The problem at this site was how to cover an exposed hydrophobic patch while satisfying the polar groups around it. The target, a HEAT repeat domain-containing protein from a Thorarchaeota archaeon, presented aromatic and aliphatic side chains on its helices, bordered by amides and acids. The binder was an antibody Fv. All structures and binding effects described here were computed, not measured at the bench.

Target sequence: MVDELLREIKSEDQQVVLNAIDRLGILPDSDATSALTACLKDPRYMVRLFAAVQLGERKDPSAIPSLIESLHDSSLFVRQTAAGALENIGGPKALAAVKKAEAEGLLLDELPDGIILGPV

Starting design: VH: QVQLQQSAAELARPGASVKMSCKASGYNFKFFFMHWIKQRPGQGLEWIGYILPVNGMTEYNQKFRDKTTLTADKSSSTAYMQLSSLTSEDSAVYYCARGPDDETSLDYWGQGTLVTVSA VL: QAVVTQESALTTSPGETVTLTCRSSTGAVTTSNGANWVQEKPDHLFTGLIGGTSNRVPGVPARFSGSLIGDKAALTITGAQTEDEAIYFCALLYNYRLVFGGGTKLTVL

Co-folded model of the target and the binder:
Amino acid sequence: MVDELLREIKSEDQQVVLNAIDRLGILPDSDATSALTACLKDPRYMVRLFAAVQLGERKDPSAIPSLIESLHDSSLFVRQTAAGALENIGGPKALAAVKKAEAEGLLLDELPDGIILGPV
Amino acid sequence: QVQLQQSAAELARPGASVKMSCKASGYNFKFFFMHWIKQRPGQGLEWIGYILPVNGMTEYNQKFRDKTTLTADKSSSTAYMQLSSLTSEDSAVYYCARGPDDETSLDYWGQGTLVTVSA
Amino acid sequence: QAVVTQESALTTSPGETVTLTCRSSTGAVTTSNGANWVQEKPDHLFTGLIGGTSNRVPGVPARFSGSLIGDKAALTITGAQTEDEAIYFCALLYNYRLVFGGGTKLTVL
Repeated sequence: MVDELLREIKSEDQQVVLNAIDRLGILPDSDATSALTACLKDPRYMVRLFAAVQLGERKDPSAIPSLIESLHDSSLFVRQTAAGALENIGGPKALAAVKKAEAEGLLLDELPDGIILGPV
Repeated sequence: QVQLQQSAAELARPGASVKMSCKASGYNFKFFFMHWIKQRPGQGLEWIGYILPVNGMTEYNQKFRDKTTLTADKSSSTAYMQLSSLTSEDSAVYYCARGPDDETSLDYWGQGTLVTVSA
Repeated sequence: QAVVTQESALTTSPGETVTLTCRSSTGAVTTSNGANWVQEKPDHLFTGLIGGTSNRVPGVPARFSGSLIGDKAALTITGAQTEDEAIYFCALLYNYRLVFGGGTKLTVL
């Protein structure tokens, strides 16, 4: 079951991947958190976005470092979703990172001058 | 087969609010953006905004930001648009349209909801 | 405030190739504008044709294609048919927001 989902998150068909992410989100297995964290690096922004949603819903603090990295994602949608996930997990490190991203303008639909993010 | 079924026509007075619905079927509702579009008689289309149902994230055309509220209910696969402080300029047909895995695609459209604002 | 401009009307004949264009007031249209093409038939029947500049919506006839031509987005109908008589809208993405063009009325005689 987890092995099947691990194959499906590598699919070129985005809908297959999003379905697999959805199912990983509700599995109690700690391997599911690791798989979802890996999805935060997928080149497709919707995959990264859905992974951040599920990591926030799982409330597993082990995802906090990777979600903090996602506050600098090239996609505004992913940055905003990561902030919401961090707020949902909570804790002083997660909340401080969200406040810093807000102060830097990373969660706005137009970036402040001089801000450079990775590829979209 | 993908279908977007919109709620019935609304007749309202100036200053009132209306809330219309767009019920999706034939696909996984939370995986797609839902857009809302306005069409007045003799005029083209105006994009109002979108919502992503998985997390409720929205973006609005600034013209409509103080006029509209977009929401979604994942359990019923239904998107909602509320228009507030109605004027005669709000009389139009309003459409919902699905955006696939690309925020700019508008592949399937609802049949439209007519809103008439009259004194 | 971007303005998206389309031809107001075009006339073609069955079997001919016709190209509709979509111009941006802000400069050349690029793939980042994610051009969308939508067809409106009588009784306010809207269907999507093209998204992301060139990606045909599944089920849309192959005679419809999207591209960039010069500094504009373009919808090309290769071998127009009488049922293609409709109004065609383009929409361009600017900073996470869409702007529709005024629509092109295509007549097929």

Numbering runs sequentially along each chain. H: and L: mark the antibody's heavy and light chains, and unprefixed residues belong to the target.

In the starting design, the first running best, H:Phe33, H:Tyr50, H:Met57 and L:Tyr96 surrounded Phe77. H:Phe31 and H:Val54 lay against Phe50, while salt bridges joined H:Lys30 to Asp22 and L:Arg97 to Asp109.

The first mutant changed H:aspartate 101 to glutamate, in CDR-H3, and was predicted to weaken binding. The aspartate had only grazed the target, whereas the longer glutamate rested against Gln14 and Met46 and made a backbone hydrogen bond with Tyr45. These added contacts did not explain the loss, and the swap was dropped.

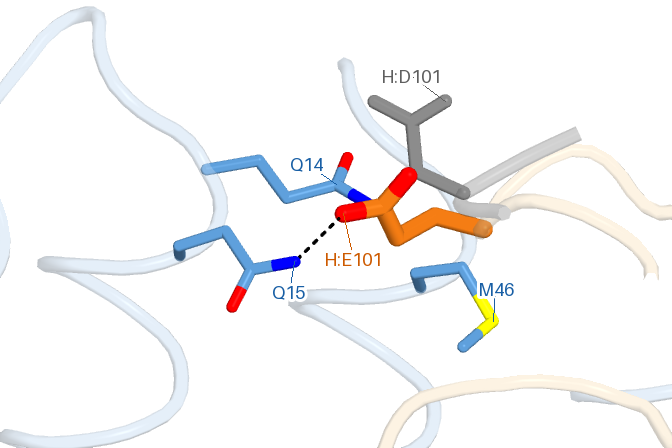
H:aspartate 101 to glutamate near Gln14, Gln15 and Met46, with the old side chain gray, the new one orange and the target's residues blue. Dashes in these pictures mark polar contacts in a single prediction; a bond that most other predictions lack is treated as absent in the text.

Swapping H:phenylalanine 33 to leucine together with L:tyrosine 96 to alanine was predicted to be very harmful. Both rings had pressed on Phe77, and the CDR-L3 tyrosine also on Leu76. Without them the antibody could not be placed reliably, which suggested that at least one was an anchor. Neither swap was kept.

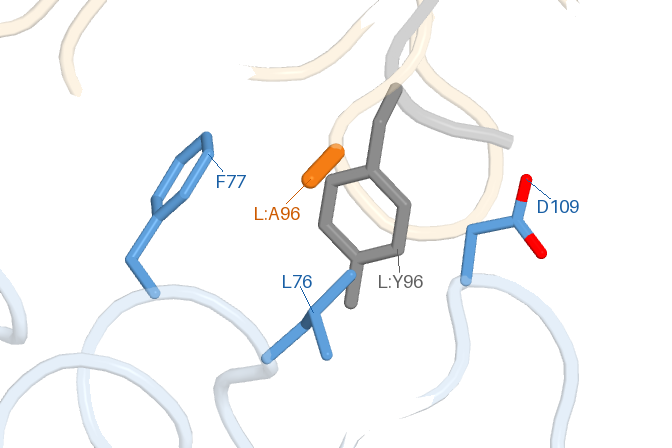
L:tyrosine 96 to alanine, with Leu76, Phe77 and Asp109.

Next came H:methionine 57 to isoleucine with L:leucine 93 to arginine, a pair predicted to strengthen binding. The CDR-H2 isoleucine kept the methionine's contact with Phe77, perhaps benefiting from being less flexible, while neither residue at L:93 touched the target consistently. In CDR-H3, H:Asp101 settled against Tyr45, and H:Asp102 gained a hydrogen bond to Tyr45 and contact with Phe77. The credit could not be divided, and this mutant became the running best.

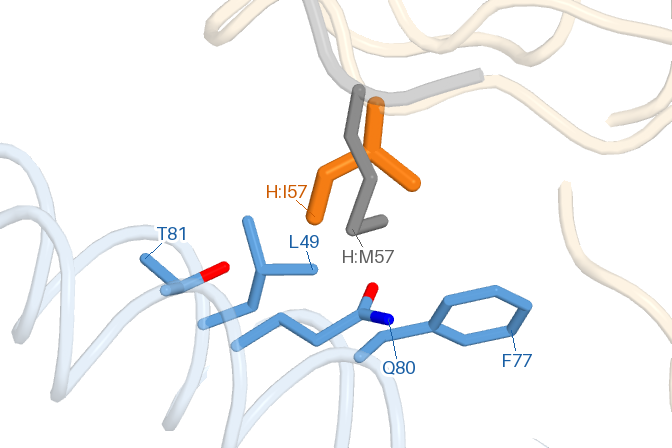
H:methionine 57 to isoleucine, with Leu49, Phe77, Gln80 and Thr81.

Changing H:leucine 52 to isoleucine was predicted to boost binding. Moving the branch point shifted this CDR-H2 residue's contact from Leu49 to Phe77, and H:Phe33 now reached Tyr45 as well. A snugger enclosure of Phe77 was the likely reason, and the swap joined the running best.

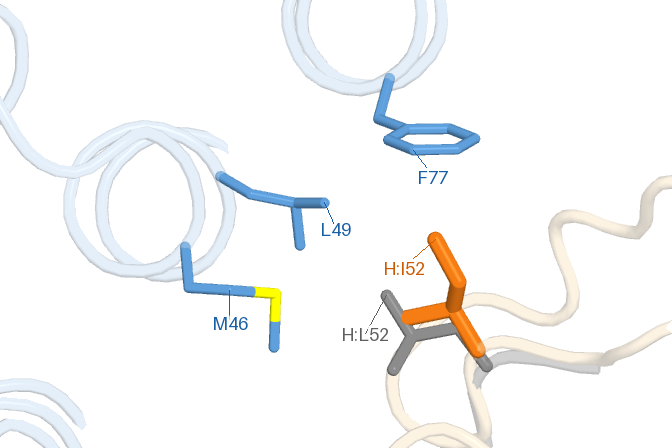
H:leucine 52 to isoleucine, with Met46, Leu49 and Phe77.

For H:valine 54 to alanine combined with H:aspartate 101 to glutamate, the prediction was greatly diminished binding. The valine had spanned Phe50 and Val53, but alanine reached only Phe50, and the glutamate loosened the contact of H:101 with Tyr45. H:Phe33 also left Tyr45, and H:Ile57 and H:Asp102 left Phe77. Lost hydrophobic bulk plausibly contributed, although the glutamate had already fared poorly alone. The mutant was discarded.

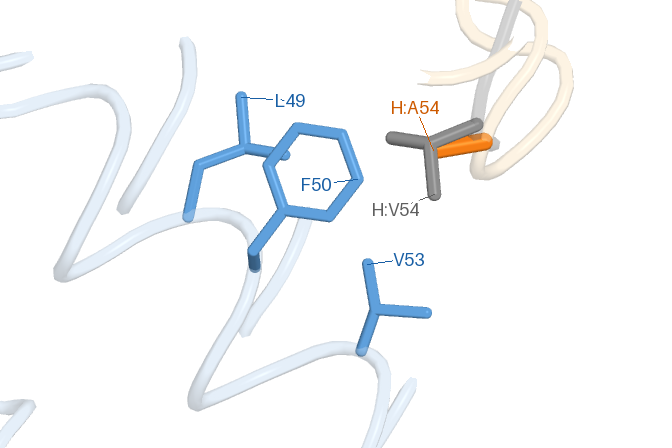
H:valine 54 to alanine, with Leu49, Phe50 and Val53.

The pairing of H:phenylalanine 33 to glutamate and L:asparagine 95 to aspartate was predicted to be harmful. A CDR-H1 ring that had touched Tyr45, Met46 and Phe77 gave way to a carboxylate hydrogen-bonded to Tyr45, and H:Asp101 and H:Asp102 lost their hold on that tyrosine. L:Asn95 had skimmed Asp109 and Glu110, while the aspartate made no lasting contact. One acid faced a greasy surface and the other lay near like charges, so either could have been responsible. Both were set aside.

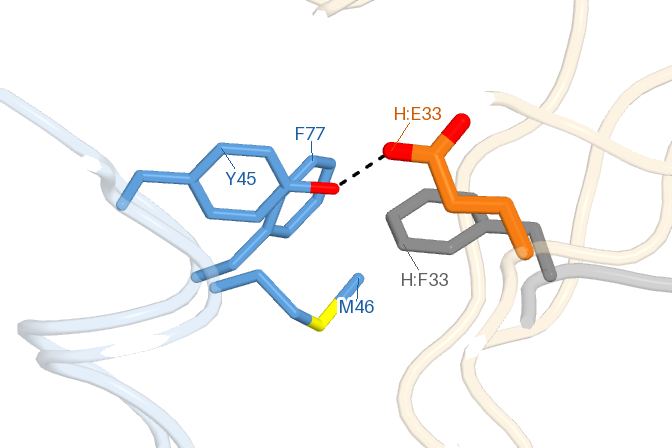
H:phenylalanine 33 to glutamate, with Tyr45, Met46 and Phe77.

A mutant carrying H:aspartate 102 to valine and L:tyrosine 96 to valine was predicted to weaken binding sharply. H:Val102 kept the backbone hydrogen bond to Tyr45 and the Phe77 contact, but traded the side-chain bond to Tyr45 for nonpolar contact. L:Val96 still touched Leu76 and Phe77, yet lacked the tyrosine's hydrogen bond to the Leu76 backbone. Either missing bond might have mattered, and the running best stood.

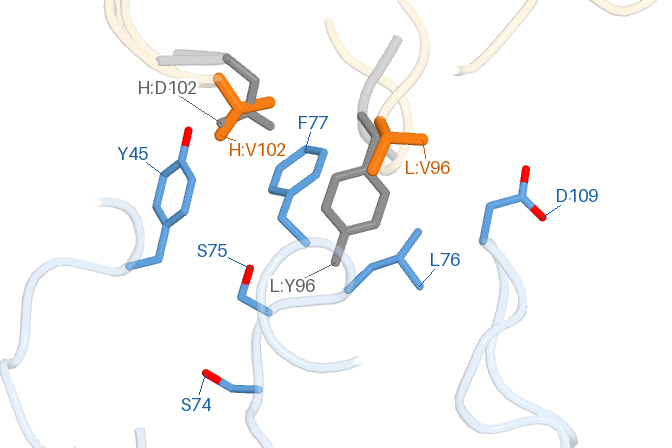
L:tyrosine 96 to valine and H:aspartate 102 to valine, with Tyr45, Leu76 and Phe77 among the residues drawn.

Introducing H:phenylalanine 31 to tyrosine alongside L:tyrosine 96 to tryptophan was predicted to be highly harmful. In CDR-H1, H:Tyr31 preserved the contacts with Gln15, Leu18, Asn19 and Phe50, adding hydrogen bonds to Asp22 and the Asn19 backbone. L:Trp96 covered Leu76 and Phe77 but forfeited the bond to the Leu76 backbone. This repeated loss hinted that the L:Tyr96 hydroxyl mattered, though it was never removed alone. The pair went no further.

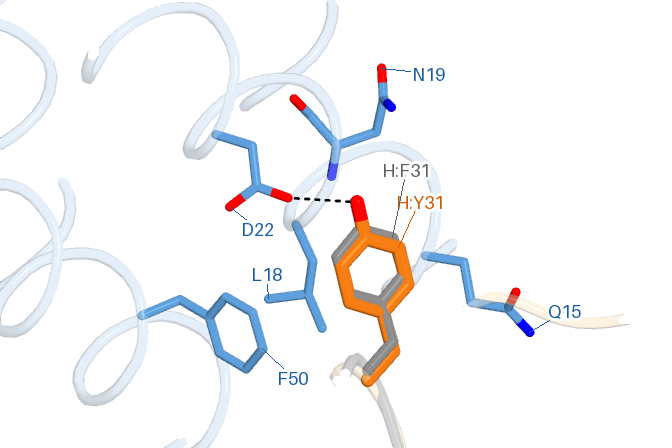
H:phenylalanine 31 to tyrosine, with Gln15, Leu18, Asn19, Asp22 and Phe50.

Together, H:aspartate 102 to isoleucine and L:arginine 97 to histidine were predicted to diminish binding. The isoleucine retained Phe77 and the backbone bond to Tyr45, but not the side-chain bond. Histidine, shorter and mostly uncharged, reduced the Asp109 salt bridge to a glancing contact, a plausible cost. Neither swap was adopted.

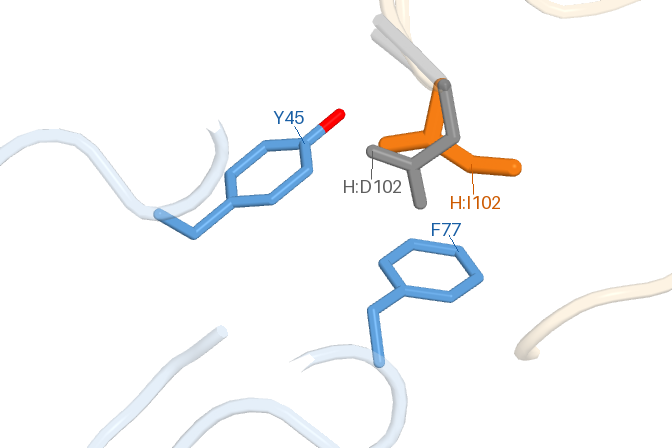
H:aspartate 102 to isoleucine, with Tyr45 and Phe77.

Much weaker binding was predicted for H:phenylalanine 32 to asparagine plus H:aspartate 102 to asparagine. The CDR-H1 ring had leaned on Gln15, and its small replacement found no stable partner. H:Asn102 kept the backbone bond and the Phe77 contact but lost the side-chain bond to Tyr45. The two effects could not be separated, and the mutant was rejected.

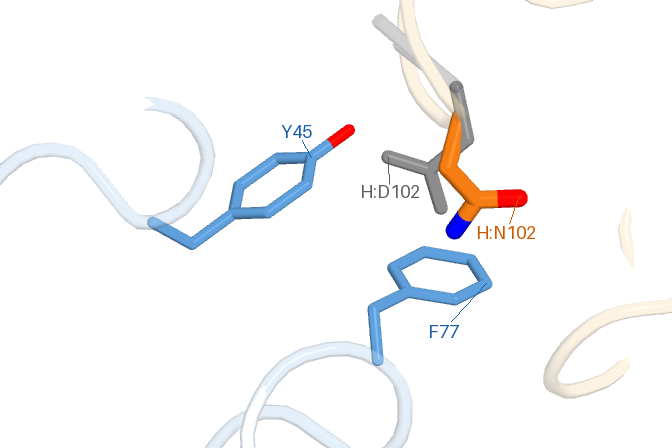
H:aspartate 102 to asparagine, with Tyr45 and Phe77.

The combination of H:phenylalanine 32 to histidine and H:serine 105 to phenylalanine was predicted to diminish binding severely. Histidine only brushed Gln15, and H:105 in CDR-H3 had no consistent target contact before or after. H:Phe31 also slipped off Gln15, and H:Asp102 moved from Phe77 toward Tyr45. The hydrophobic ring at H:32 may have supported its loop, though the new bulk at H:105 could also have been disruptive. The running best was unchanged.

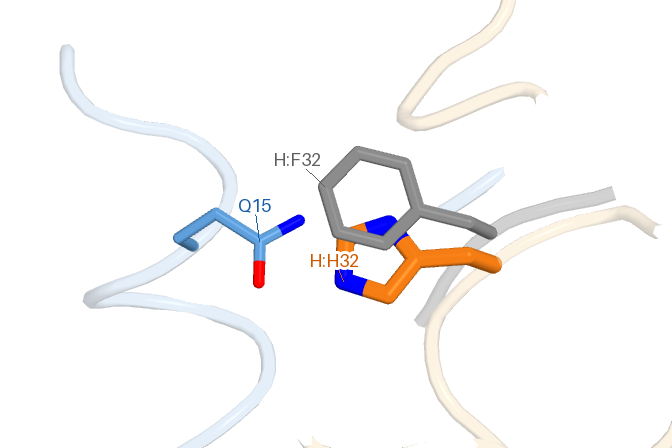
H:phenylalanine 32 to histidine, with Gln15.

On its own, H:phenylalanine 31 to asparagine was predicted to be harmless, with no clear gain. The asparagine still touched Gln15, Leu18 and Phe50, and hydrogen-bonded to Gln15 and Asn19, while H:Asn28 gained a bond to Asn19. Amide pairing apparently compensated for the lost ring, but the mutant did not displace the running best.

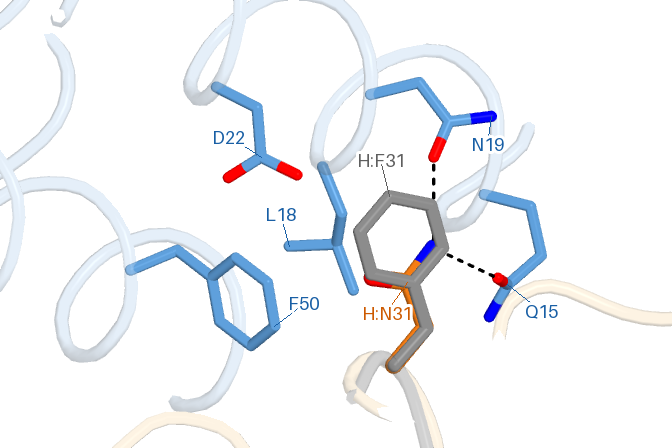
H:phenylalanine 31 to asparagine, with Gln15, Leu18, Asn19, Asp22 and Phe50.

Shortening H:glutamate 103 to aspartate was predicted to leave binding essentially unchanged. This CDR-H3 position kept its charge and engaged the target in neither form. The swap was not retained.

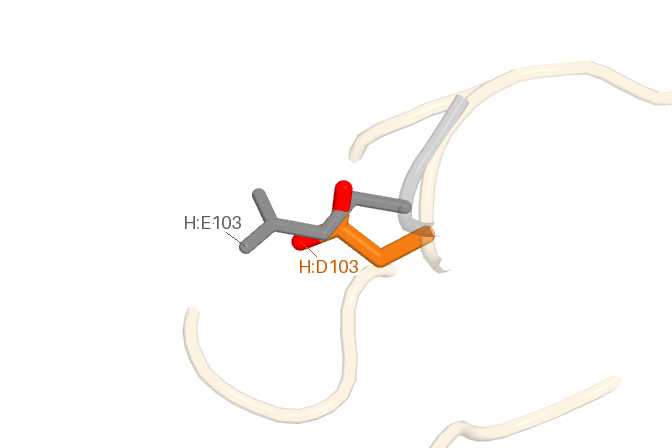
H:glutamate 103 to aspartate, with no target residue close enough to draw.

Combining H:phenylalanine 31 to asparagine with H:aspartate 102 to leucine was predicted to be helpful. H:Asn31 and H:Asn28 formed the same hydrogen bonds as with the single swap. The leucine gave up the side-chain bond to Tyr45, kept the backbone bond and the Phe77 contact, and extended to Val120. H:Pro100 also gained a backbone bond with Gln14. Because the asparagine alone had been neutral, the leucine probably supplied the gain, at least in its company. Valine, isoleucine and asparagine had not reached Val120, although each had come with a different second swap. This mutant became the running best.

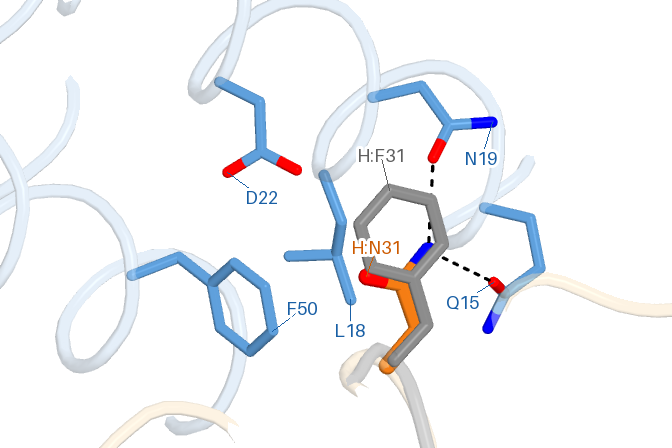
H:phenylalanine 31 to asparagine, with Gln15, Leu18, Asn19, Asp22 and Phe50.

That design was the best overall and was predicted, with a confidently modelled interface, to bind far more strongly than the start. It carried H:Asn31, H:Ile52, H:Ile57, H:Leu102 and L:Arg93, the last now lying against Val120.

Final design: VH: QVQLQQSAAELARPGASVKMSCKASGYNFKNFFMHWIKQRPGQGLEWIGYIIPVNGITEYNQKFRDKTTLTADKSSSTAYMQLSSLTSEDSAVYYCARGPDLETSLDYWGQGTLVTVSA VL: QAVVTQESALTTSPGETVTLTCRSSTGAVTTSNGANWVQEKPDHLFTGLIGGTSNRVPGVPARFSGSLIGDKAALTITGAQTEDEAIYFCALRYNYRLVFGGGTKLTVL

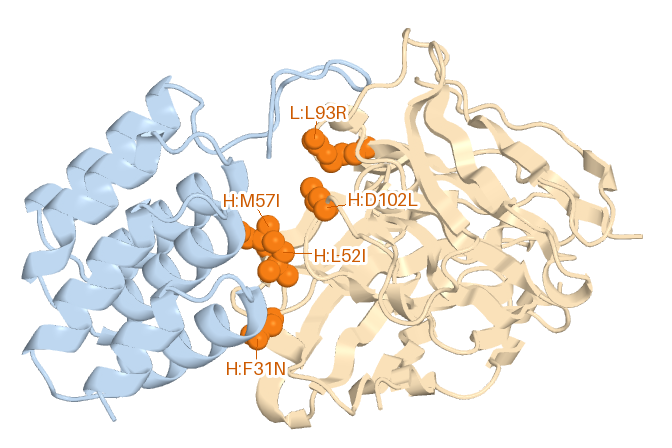
The final complex, with the target pale blue, the binder pale orange and the side chains that differ from the start as orange spheres.

The predictions favored a hydrophobic collar around Phe77: aromatic rings at H:33, H:50 and L:96, isoleucines at H:52 and H:57, and a leucine at H:102 reaching Val120. Tyrosine suited L:96, where it also bonded to the Leu76 backbone. The preferred design kept H:Val54 over Phe50 and Val53, H:Phe32 against Gln15, and the positive charges of H:Lys30 and L:Arg97 opposite Asp22 and Asp109, while H:31 accepted either a phenylalanine or a hydrogen-bonding asparagine. The clearest swap to avoid was glutamate at H:101. Evidence from paired swaps also argued against shrinking the hydrophobic contacts, replacing H:Phe32 or L:Tyr96, breaking the Asp109 salt bridge, and placing acids at H:33 or L:95.